# Fitting an antibody to a fungal RRM domain

An aspartate sits on a helix in the middle of this binding site, right beside an oppositely charged lysine. It belongs to the target, an RRM domain-containing protein from Basidiomycota, and the binder is an antibody Fv. Structures and outcomes here are computed rather than measured, so every statement about binding is a prediction.

Target sequence: MPDKYQPPNKILFIQNLPENAGKDALEVLFKQYPNLVEVRTIPGRSNTTFVEYVDATSSGVAKDALHNYKFDGKHKIKVTFAKQ

Starting antibody: VH: DVQLQESGPSLVKPSQTLSLTCSVTGDSITNRKWSWIRKFPGNRLEYMGYVFGEDDTDYNPSLKSRISITRDTSKNQYYLDLNSVTTEDTATYYCANLAQYYWGQGTLVTVSA VL: DIVLTQSPATLSVTPGNSVSLSCRASQSITGYLHWYQQKSHESPRLLIKYANTLQSGIPSRFRGRGRGTRFRLSINSVETEDFGMYFCQQKVDDLYTFGGGTKLEIK

A model of the two together, with the target as the first chain:
């Protein structure tokens, strides 16, 4: 079941976030790649978030660039295209 | 306006360490994945690995025992060290950012006695 | 390891004719496949990303299609500037692989 192989999507799904990864820190990180629209945190789920770019080309750049980033120096974040 | 430039020796003797530098201008190397790729005589491309963040690396399993990719953020450079080379390591070596599709011009390294 | 197999190894064509290049993956990579062109003495140039998305600045005579394990790059009405090497690349995970390449040469 290759859920990690979702078709390109302007919205990214971020997993394995440390509990102290706030919206502001995520915005700084993802804003480094062009055309960021929004970081959309999920109430009650501090270890995941959605990140939207203008289009799937822009989100693809960020996905490739930031997948496996060590946000807390220990755990690698997982960056995938969101399910449609 | 991001540019990558490989530098280092064009000739290395067998059993020595091949050491290359990639100099990056127009962007900071911090929080980016920086890769090395090589092209053999016969046009086959091989992905060698990357460095990311604070010394986080991932290497092609075929090179894992011999390769080291490191960086120096103060110089905005990253490096390839390939140990114990043989003539089979003769190739054009490229530095690249494959998320944003930036490639260096490539540098030919010949391994010969 | 995901192995990408490109065929044919060499394709000879008269300018003005159309061609199709094949890339097959050893396992499904859905649409995580890119196409590069490399001319002599140049760095690889991205043509197509995610199987079918044309990179900005690439002529519309280039088209990509495919999903899963079978991918094709088509060039409609080949121009003299199109001769060179063509590579497919998978980007399913951070450990990328390239196909063996197809040389497009003048007939």
């Amino acid at each position: 079941m290759p859920d990690k192989y979702q078709p390109p999507n302007k919205i990214l799904f971020i997993q394995n976030l440390p509990e102290n990864a706030g919206k502001d820190a995520l915005e700084v990180l993802f804003k480094q790649y062009p055309n960021l629209v929004e970081v959309r945190t999920i109430p009650g789920r501090s270890n995941t978030t959605f990140v939207e770019y203008v289009d799937a080309t822009s989100s693809g750049v960020a996905k490739d660039a930031l997948h496996n980033y060590k946000f807390d120096g220990k755990h690698k974040i997982k960056v995938t295209f969101a399910k449609q | 306006d991001v540019q990558l430039q490989e530098s280092g020796p064009s000739l290395v003797k067998p059993s020595q360490t091949l050491s290359l530098t990639c100099s990056v201008t127009g962007d900071s190397i911090t929080n980016r994945k920086w890769s090395w790729i090589r092209k053999f005589p016969g046009n086959r491309l091989e992905y060698m690995g990357y460095v990311f963040g604070e010394d986080d690396t991932d290497y092609n399993p075929s090179l894992k025992s011999r390769i080291s990719i490191t960086r120096d953020t103060s110089k905005n450079q990253y490096y390839l060290d390939l140990n114990s080379v043989t003539t089979e390591d003769t190739a054009t070596y490229y530095c690249a950012n494959l998320a944003q599709y930036y490639w260096g011009q490539g540098t030919l390294v010949t391994v010969s006695a | 390891d995901i192995v990408l197999t490109q065929s044919p190894a060499t394709l000879s064509v008269t300018p003005g004719n159309s061609v199709s290049l094949s890339c097959r993956a050893s396992q499904s990579i859905t649409g995580y496949l890119h196409w590069y062109q490399q001319k002599s003495h140049e760095s690889p140039r991205l043509l197509i990303k995610y199987a079918n998305t044309l990179q900005s600045g690439i002529p519309s005579r280039f088209r990509g299609r495919g999903r899963g394990t079978r991918f094709r790059l088509s060039i409609n009405s080949v121009e003299t500037e199109d001769f060179g090497m063509y590579f497919c690349q998978q980007k399913v995970d951070d450990l990328y692989t390239f196909g063996g390449g197809t040389k497009l040469e003048i007939k």

Antibody residues are marked HC (heavy chain) or LC (light chain), and unmarked residues belong to the target. Numbering is sequential along each chain, not a standard antibody scheme. Each variant is compared with the template, the best design so far.

## HC Asn31His

What happens when an amide in CDR-H1 becomes a ring?

Result: Computed binding goes down. HC Asn31 makes a backbone hydrogen bond to Tyr33, whereas histidine only grazes Gln32, Tyr33 and Tyr69. HC Lys33 also loses its packing on Ala65, suggesting that the loop sits less snugly.

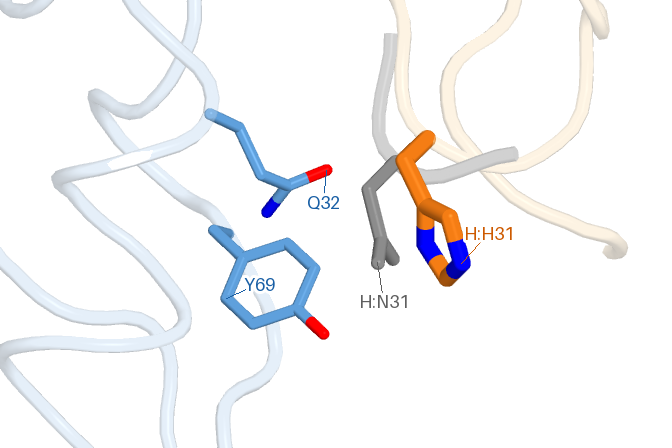
HC Asn31His near Gln32 and Tyr69, with the old side chain gray, the new one orange and target residues blue. These views use one predicted model apiece and draw its polar contacts as dashes; the text counts only contacts that most of the models share.

## HC Lys33Gln + LC Tyr50Lys + LC Tyr96Lys

How does removing one lysine and adding two play out?

Result: The predicted loss is large, with no reliable bound structure. In the template, HC Lys33 hydrogen-bonds to the backbone of Asp64 and His67. LC Tyr50 lies against Pro8, Gly60 and Phe81 and hydrogen-bonds to Asp64, which LC Tyr96 only brushes. No single substitution can be blamed.

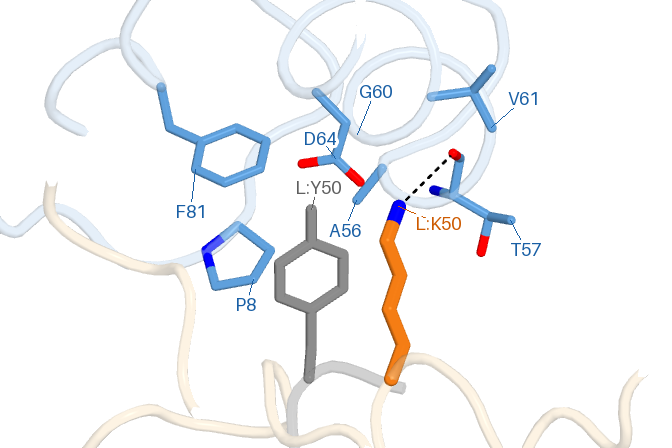
LC Tyr50Lys with Pro8, Gly60, Asp64 and Phe81.

## LC Thr30Asn + LC Tyr32Arg + LC Thr53Ser

What follows from two polar swaps and an arginine in CDR-L1 and CDR-L2?

Result: Computed binding goes up, and this variant becomes the template. LC Asn30 keeps the threonine's hydrogen bond to the Tyr5 backbone and packs on Pro7 instead of Tyr5. Like the tyrosine before it, LC Arg32 contacts Phe81 and the Gln6 backbone, but it also reaches the Asp3 backbone, Lys4 and Pro8. LC position 53 remains marginal.

Arginine's length and multiple donors plausibly suit this N-terminal stretch, despite the nearby positive Lys63 and the loss of the LC Tyr50 bond to Asp64. Still, the three substitutions share the credit.

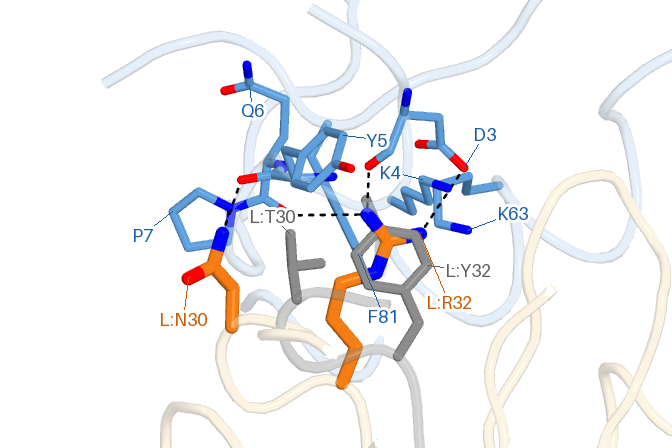
LC Tyr32Arg + LC Thr30Asn beside Asp3, Tyr5, Gln6, Pro7 and Phe81.

## HC Ala99Asp + LC Asp94Thr + LC Tyr96Val

What if CDR-H3 gains an acid while CDR-L3 gives up an acid and a ring?

Result: Computed binding falls sharply, and the model cannot place the antibody with confidence. HC Ala99 rests on Asp64 and Ala65, so an aspartate there could be repelled. The two LC residues make only faint contacts, but may contribute too.

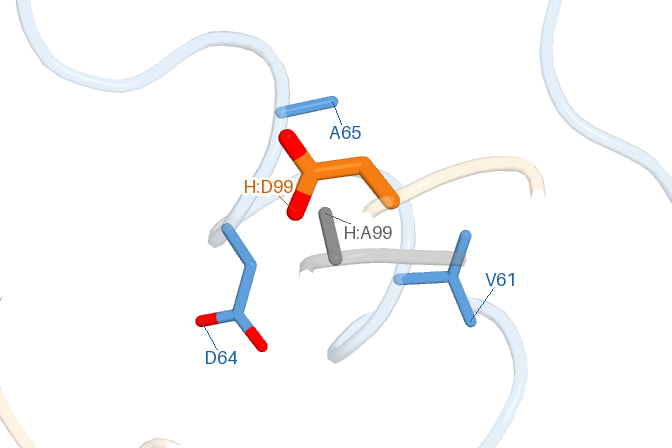
HC Ala99Asp with Val61, Asp64 and Ala65.

## HC Arg32Tyr

How does an aromatic ring compare with arginine in CDR-H1?

Result: It is predicted to be very harmful. HC Arg32 hydrogen-bonds to Tyr33, while the tyrosine variant has no dependable pose. A rigid ring may be unable to reproduce that flexible polar reach.

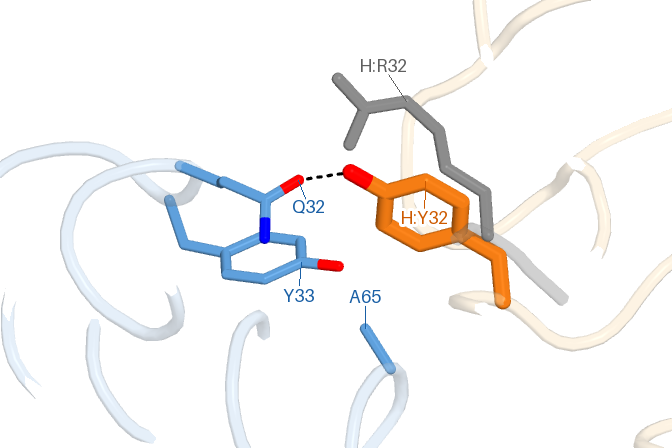
HC Arg32Tyr with Gln32, Tyr33 and Ala65.

## LC Tyr50Arg

And the opposite exchange, in CDR-L2?

Result: A large predicted loss follows, with no convincing complex. LC Tyr50 covers Pro8, Thr57, Gly60 and Phe81, a mostly nonpolar patch that probably suits its ring better than a charged chain.

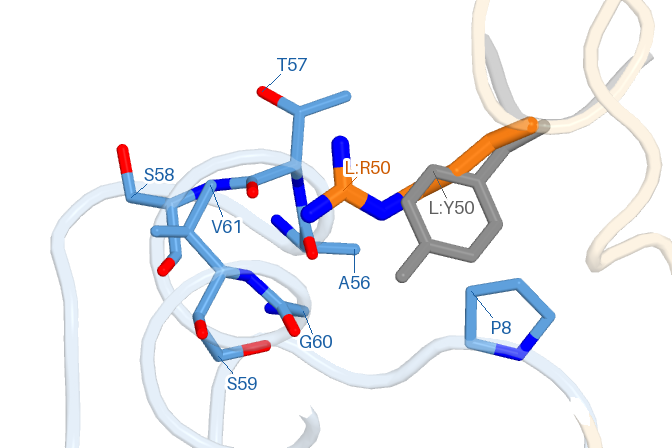
LC Tyr50Arg laid onto the template's pose, near Pro8, Thr57 and Gly60.

## LC Tyr50Ile

What does a branched hydrocarbon do at the same position?

Result: Computed binding goes down. Isoleucine keeps Pro8 and Thr57 and adds Ala56, but gives up Gly60 and Phe81. Being hydrophobic is apparently not enough without tyrosine's shape.

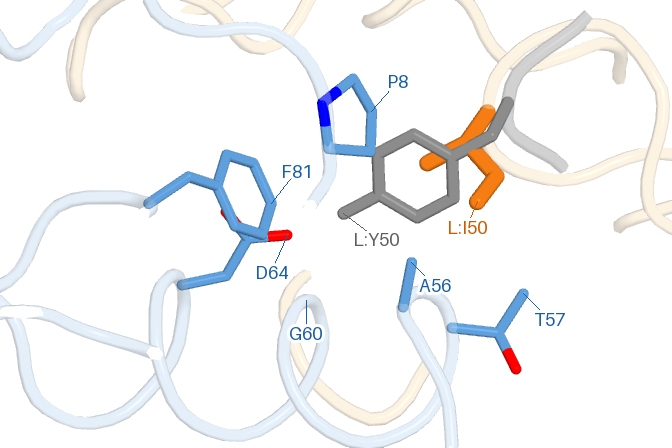
LC Tyr50Ile with Pro8, Ala56, Thr57, Gly60 and Phe81.

## HC Asp56Glu

Does one extra methylene in CDR-H2 matter?

Result: The substitution is predicted to be harmful. Glutamate retains the aspartate's salt bridge to Lys76 and adds packing there, while HC Asp55 gains a bridge to Lys70. These contacts do not explain the loss.

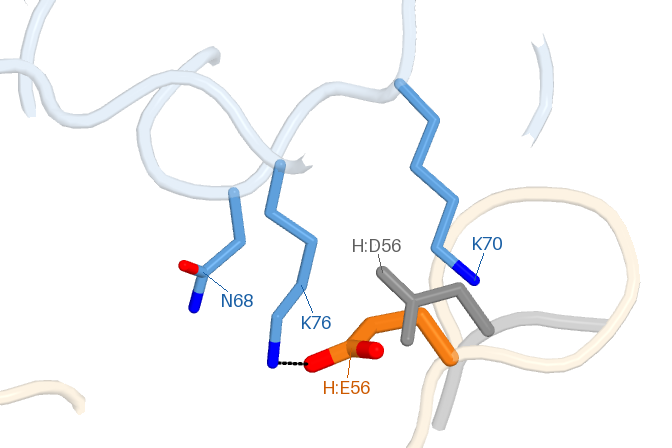
HC Asp56Glu with Asn68, Lys70 and Lys76.

## LC Tyr50His

How does a smaller aromatic ring fare in CDR-L2?

Result: Computed binding drops steeply, and the pose becomes uncertain. Histidine is shorter and more polar than tyrosine, and may fail to span the patch from Pro8 to Phe81.

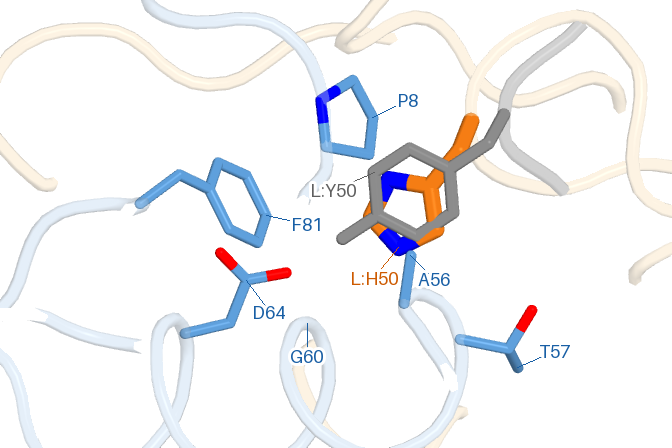
LC Tyr50His with Pro8, Thr57, Gly60 and Phe81.

## HC Asp56Phe

What if the CDR-H2 aspartate becomes hydrophobic?

Result: The predicted loss is large, and no trustworthy pose emerges. Phenylalanine cannot form the salt bridge to Lys76. Since glutamate also falls short, size may matter here as well as charge.

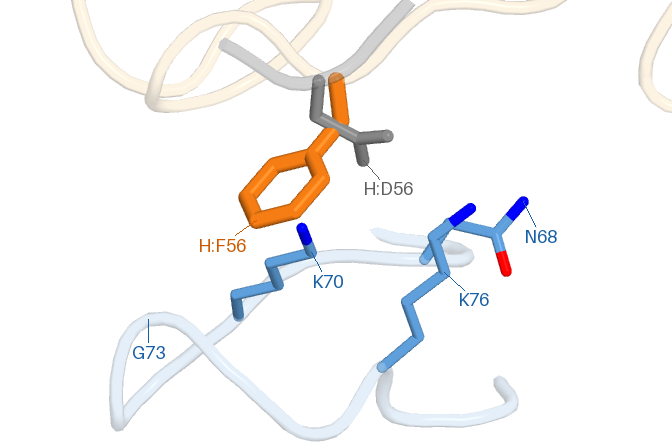
HC Asp56Phe laid onto the template's pose, near Lys70 and Lys76.

## HC Phe52Asn + HC Ala99Phe + LC Asp94Glu

What comes of moving a ring from CDR-H2 to CDR-H3 and lengthening a CDR-L3 acid?

Result: Together they are predicted to be very harmful, leaving the complex unresolved. The HC Phe52 ring is removed from Asn68 and Tyr69, and a bulky group replaces the alanine against Asp64 and Ala65. Crowding is plausible, though no substitution is isolated.

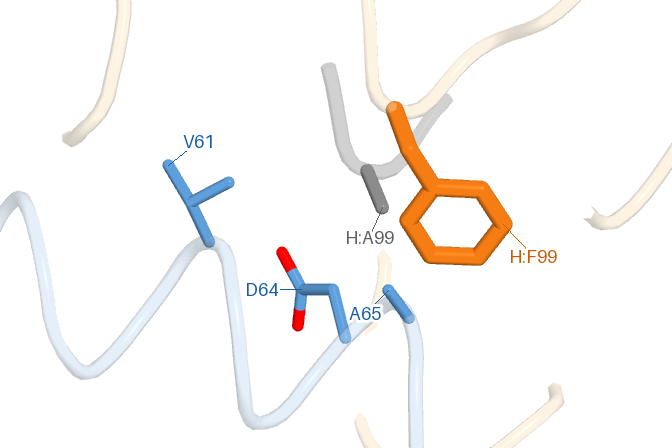
HC Ala99Phe with Val61, Asp64 and Ala65.

## HC Arg32Gln

How does a neutral, flexible amide compare with the CDR-H1 arginine?

Result: Computed binding goes far down. The hydrogen bond to Tyr33 dwindles to a glancing contact, although LC Ser53 gains a bond to Thr57. Together with the tyrosine variant, this suggests a need for arginine's long, charged side chain.

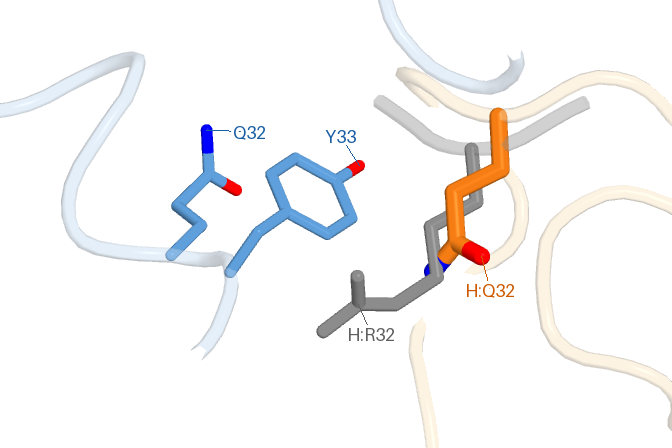
HC Arg32Gln with Gln32 and Tyr33.

## HC Asn31Tyr + HC Phe52Leu + LC Tyr50Glu

What happens when one ring is added and two are removed?

Result: This brings a large predicted loss and no reliable placement. Both HC positions pack on Tyr69 in the template, and glutamate puts a charge on the patch that LC Tyr50 covers. Any of the three could be responsible.

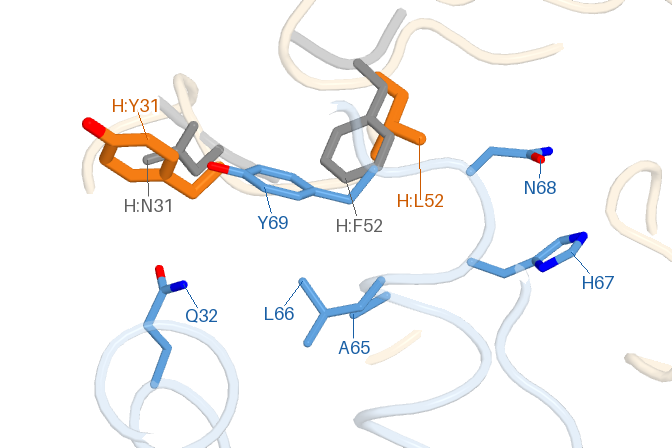
HC Phe52Leu + HC Asn31Tyr laid onto the template's pose, near Gln32, Asn68 and Tyr69.

## LC Asp94His

What does histidine do in place of an acid in CDR-L3?

Result: It is predicted to be very harmful, and the binding mode is left in doubt. LC Asp94 only skims His67 and Asn68 in this template, so its contacts do not account for the size of the effect.

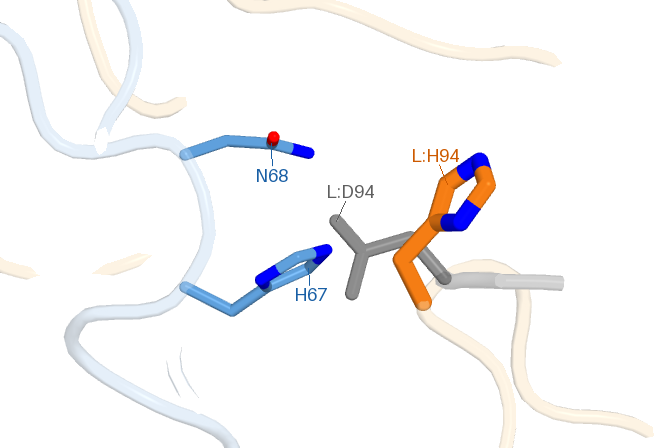
LC Asp94His laid onto the template's pose, near His67 and Asn68.

## LC Lys91Leu

And leucine in place of a lysine in that loop?

Result: A predicted gain makes this the new template. LC Lys91 forms a salt bridge with Asp64 but also sits near the positive Lys63. Leucine keeps the packing on Asp64 without either charge interaction. The bridge may be worth less than the cost of repulsion and of shedding water from a charged group.

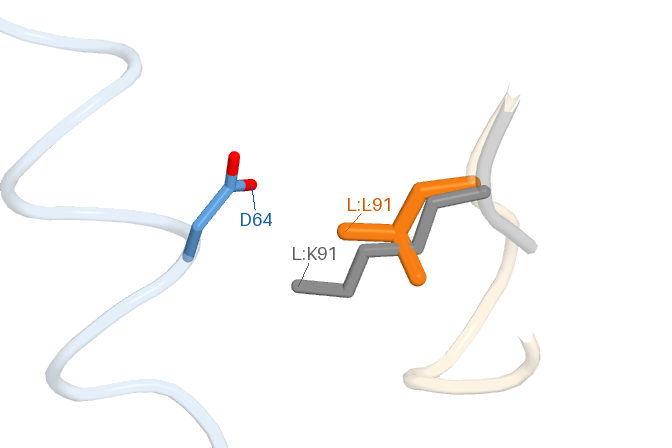
LC Lys91Leu beside Asp64.

## HC Phe52Gln + LC Asn30Thr + LC Arg32Tyr

What if CDR-L1 returns to its starting sequence while CDR-H2 takes an amide?

Result: Computed binding falls a long way. HC Gln52 only brushes Asn68 and Tyr69, where phenylalanine packs. LC Thr30 lacks the asparagine's Tyr5 backbone bond and Pro7 contact, and LC Tyr32 contacts Gln6 and Phe81 rather than Pro8. Both chains seem to loosen, so the cause cannot be narrowed down.

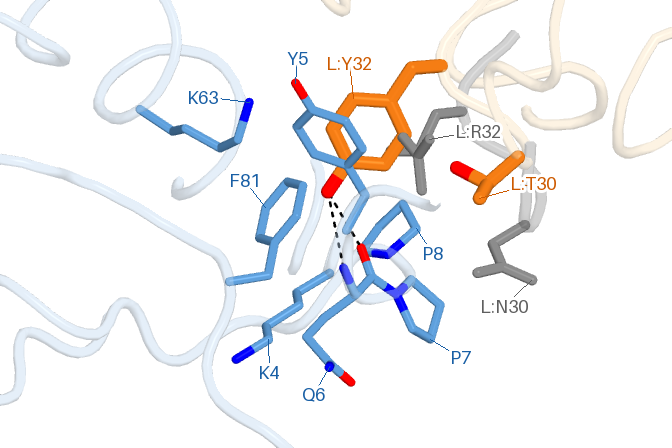
LC Arg32Tyr + LC Asn30Thr with Tyr5, Gln6, Pro7, Pro8 and Phe81.

## HC Phe52Tyr + LC Lys49Arg + LC Tyr50Trp

How do three chemically conservative enlargements fare?

Result: The predicted loss is large, with no credible bound arrangement. All three original residues already pack against the target, including the framework residue LC Lys49 on Thr57. Extra bulk at any of them may spoil the fit.

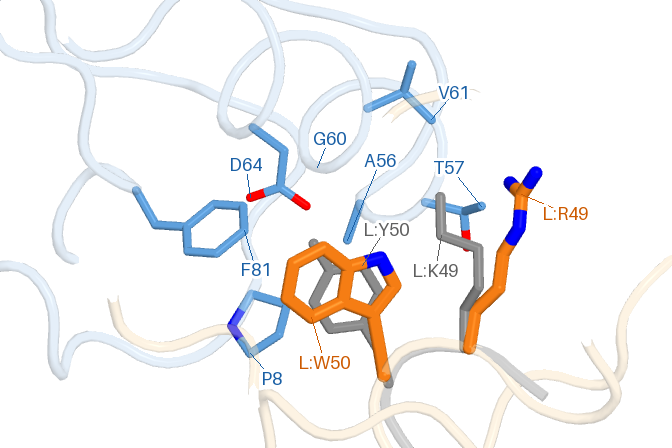
LC Tyr50Trp + LC Lys49Arg with Pro8, Thr57, Gly60 and Phe81.

## HC Phe52Met

What does a flexible nonpolar chain do in place of the CDR-H2 ring?

Result: The substitution is predicted to be helpful and joins the template. Methionine keeps the packing on Tyr69 but not on Asn68, and HC Asp56 loses its salt bridge to Lys76. Methionine may mold better to Tyr69, but the contacts alone do not explain the gain.

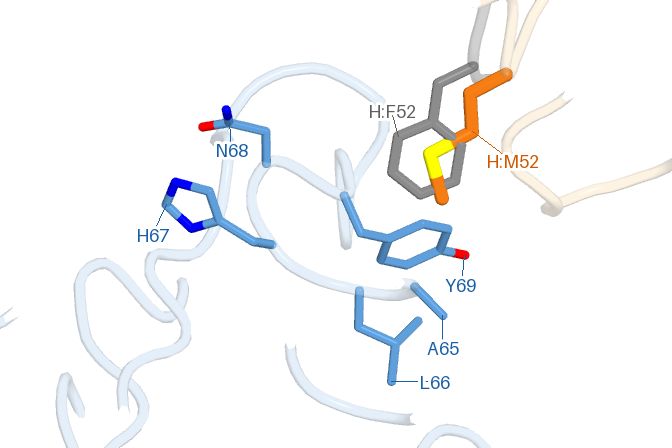
HC Phe52Met with Leu66, Asn68 and Tyr69.

## The final design

The best design carries HC Phe52Met + LC Thr30Asn + LC Tyr32Arg + LC Thr53Ser + LC Lys91Leu. Its computed binding is far above that of the start, and its interface is modeled with confidence.

Final antibody: VH: DVQLQESGPSLVKPSQTLSLTCSVTGDSITNRKWSWIRKFPGNRLEYMGYVMGEDDTDYNPSLKSRISITRDTSKNQYYLDLNSVTTEDTATYYCANLAQYYWGQGTLVTVSA VL: DIVLTQSPATLSVTPGNSVSLSCRASQSINGRLHWYQQKSHESPRLLIKYANSLQSGIPSRFRGRGRGTRFRLSINSVETEDFGMYFCQQLVDDLYTFGGGTKLEIK

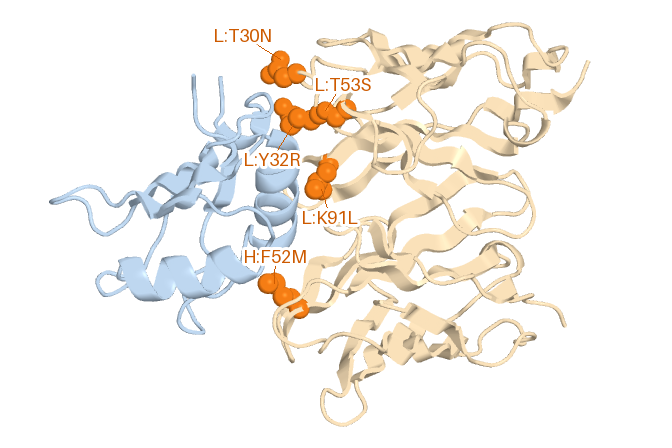
The final complex, with the target pale blue, the antibody pale orange and side chains that differ from the start as orange spheres.

## What this target wants

The predictions favor tyrosine at LC position 50, covering Pro8, Thr57, Gly60 and Phe81, and arginine at HC position 32, hydrogen-bonding to Gln32 and Tyr33. Along the N-terminal backbone they favor LC Asn30 and LC Arg32, though these are never tested singly.

Against Asp64, they prefer neutral packing from LC Leu91 to a lysine's salt bridge. HC Lys33 and the small HC Ala99 complete that contact, although the evidence for keeping them comes only from combined substitutions. Tyr69 is best met by the flexible, nonpolar HC Met52, with HC Asn31 alongside.

The predictions argue against replacing LC Tyr50 or HC Arg32, or enlarging the aspartates at HC position 56 and LC position 94. They also discourage chasing salt bridges for their own sake, since two of the predicted gains come with the loss of one.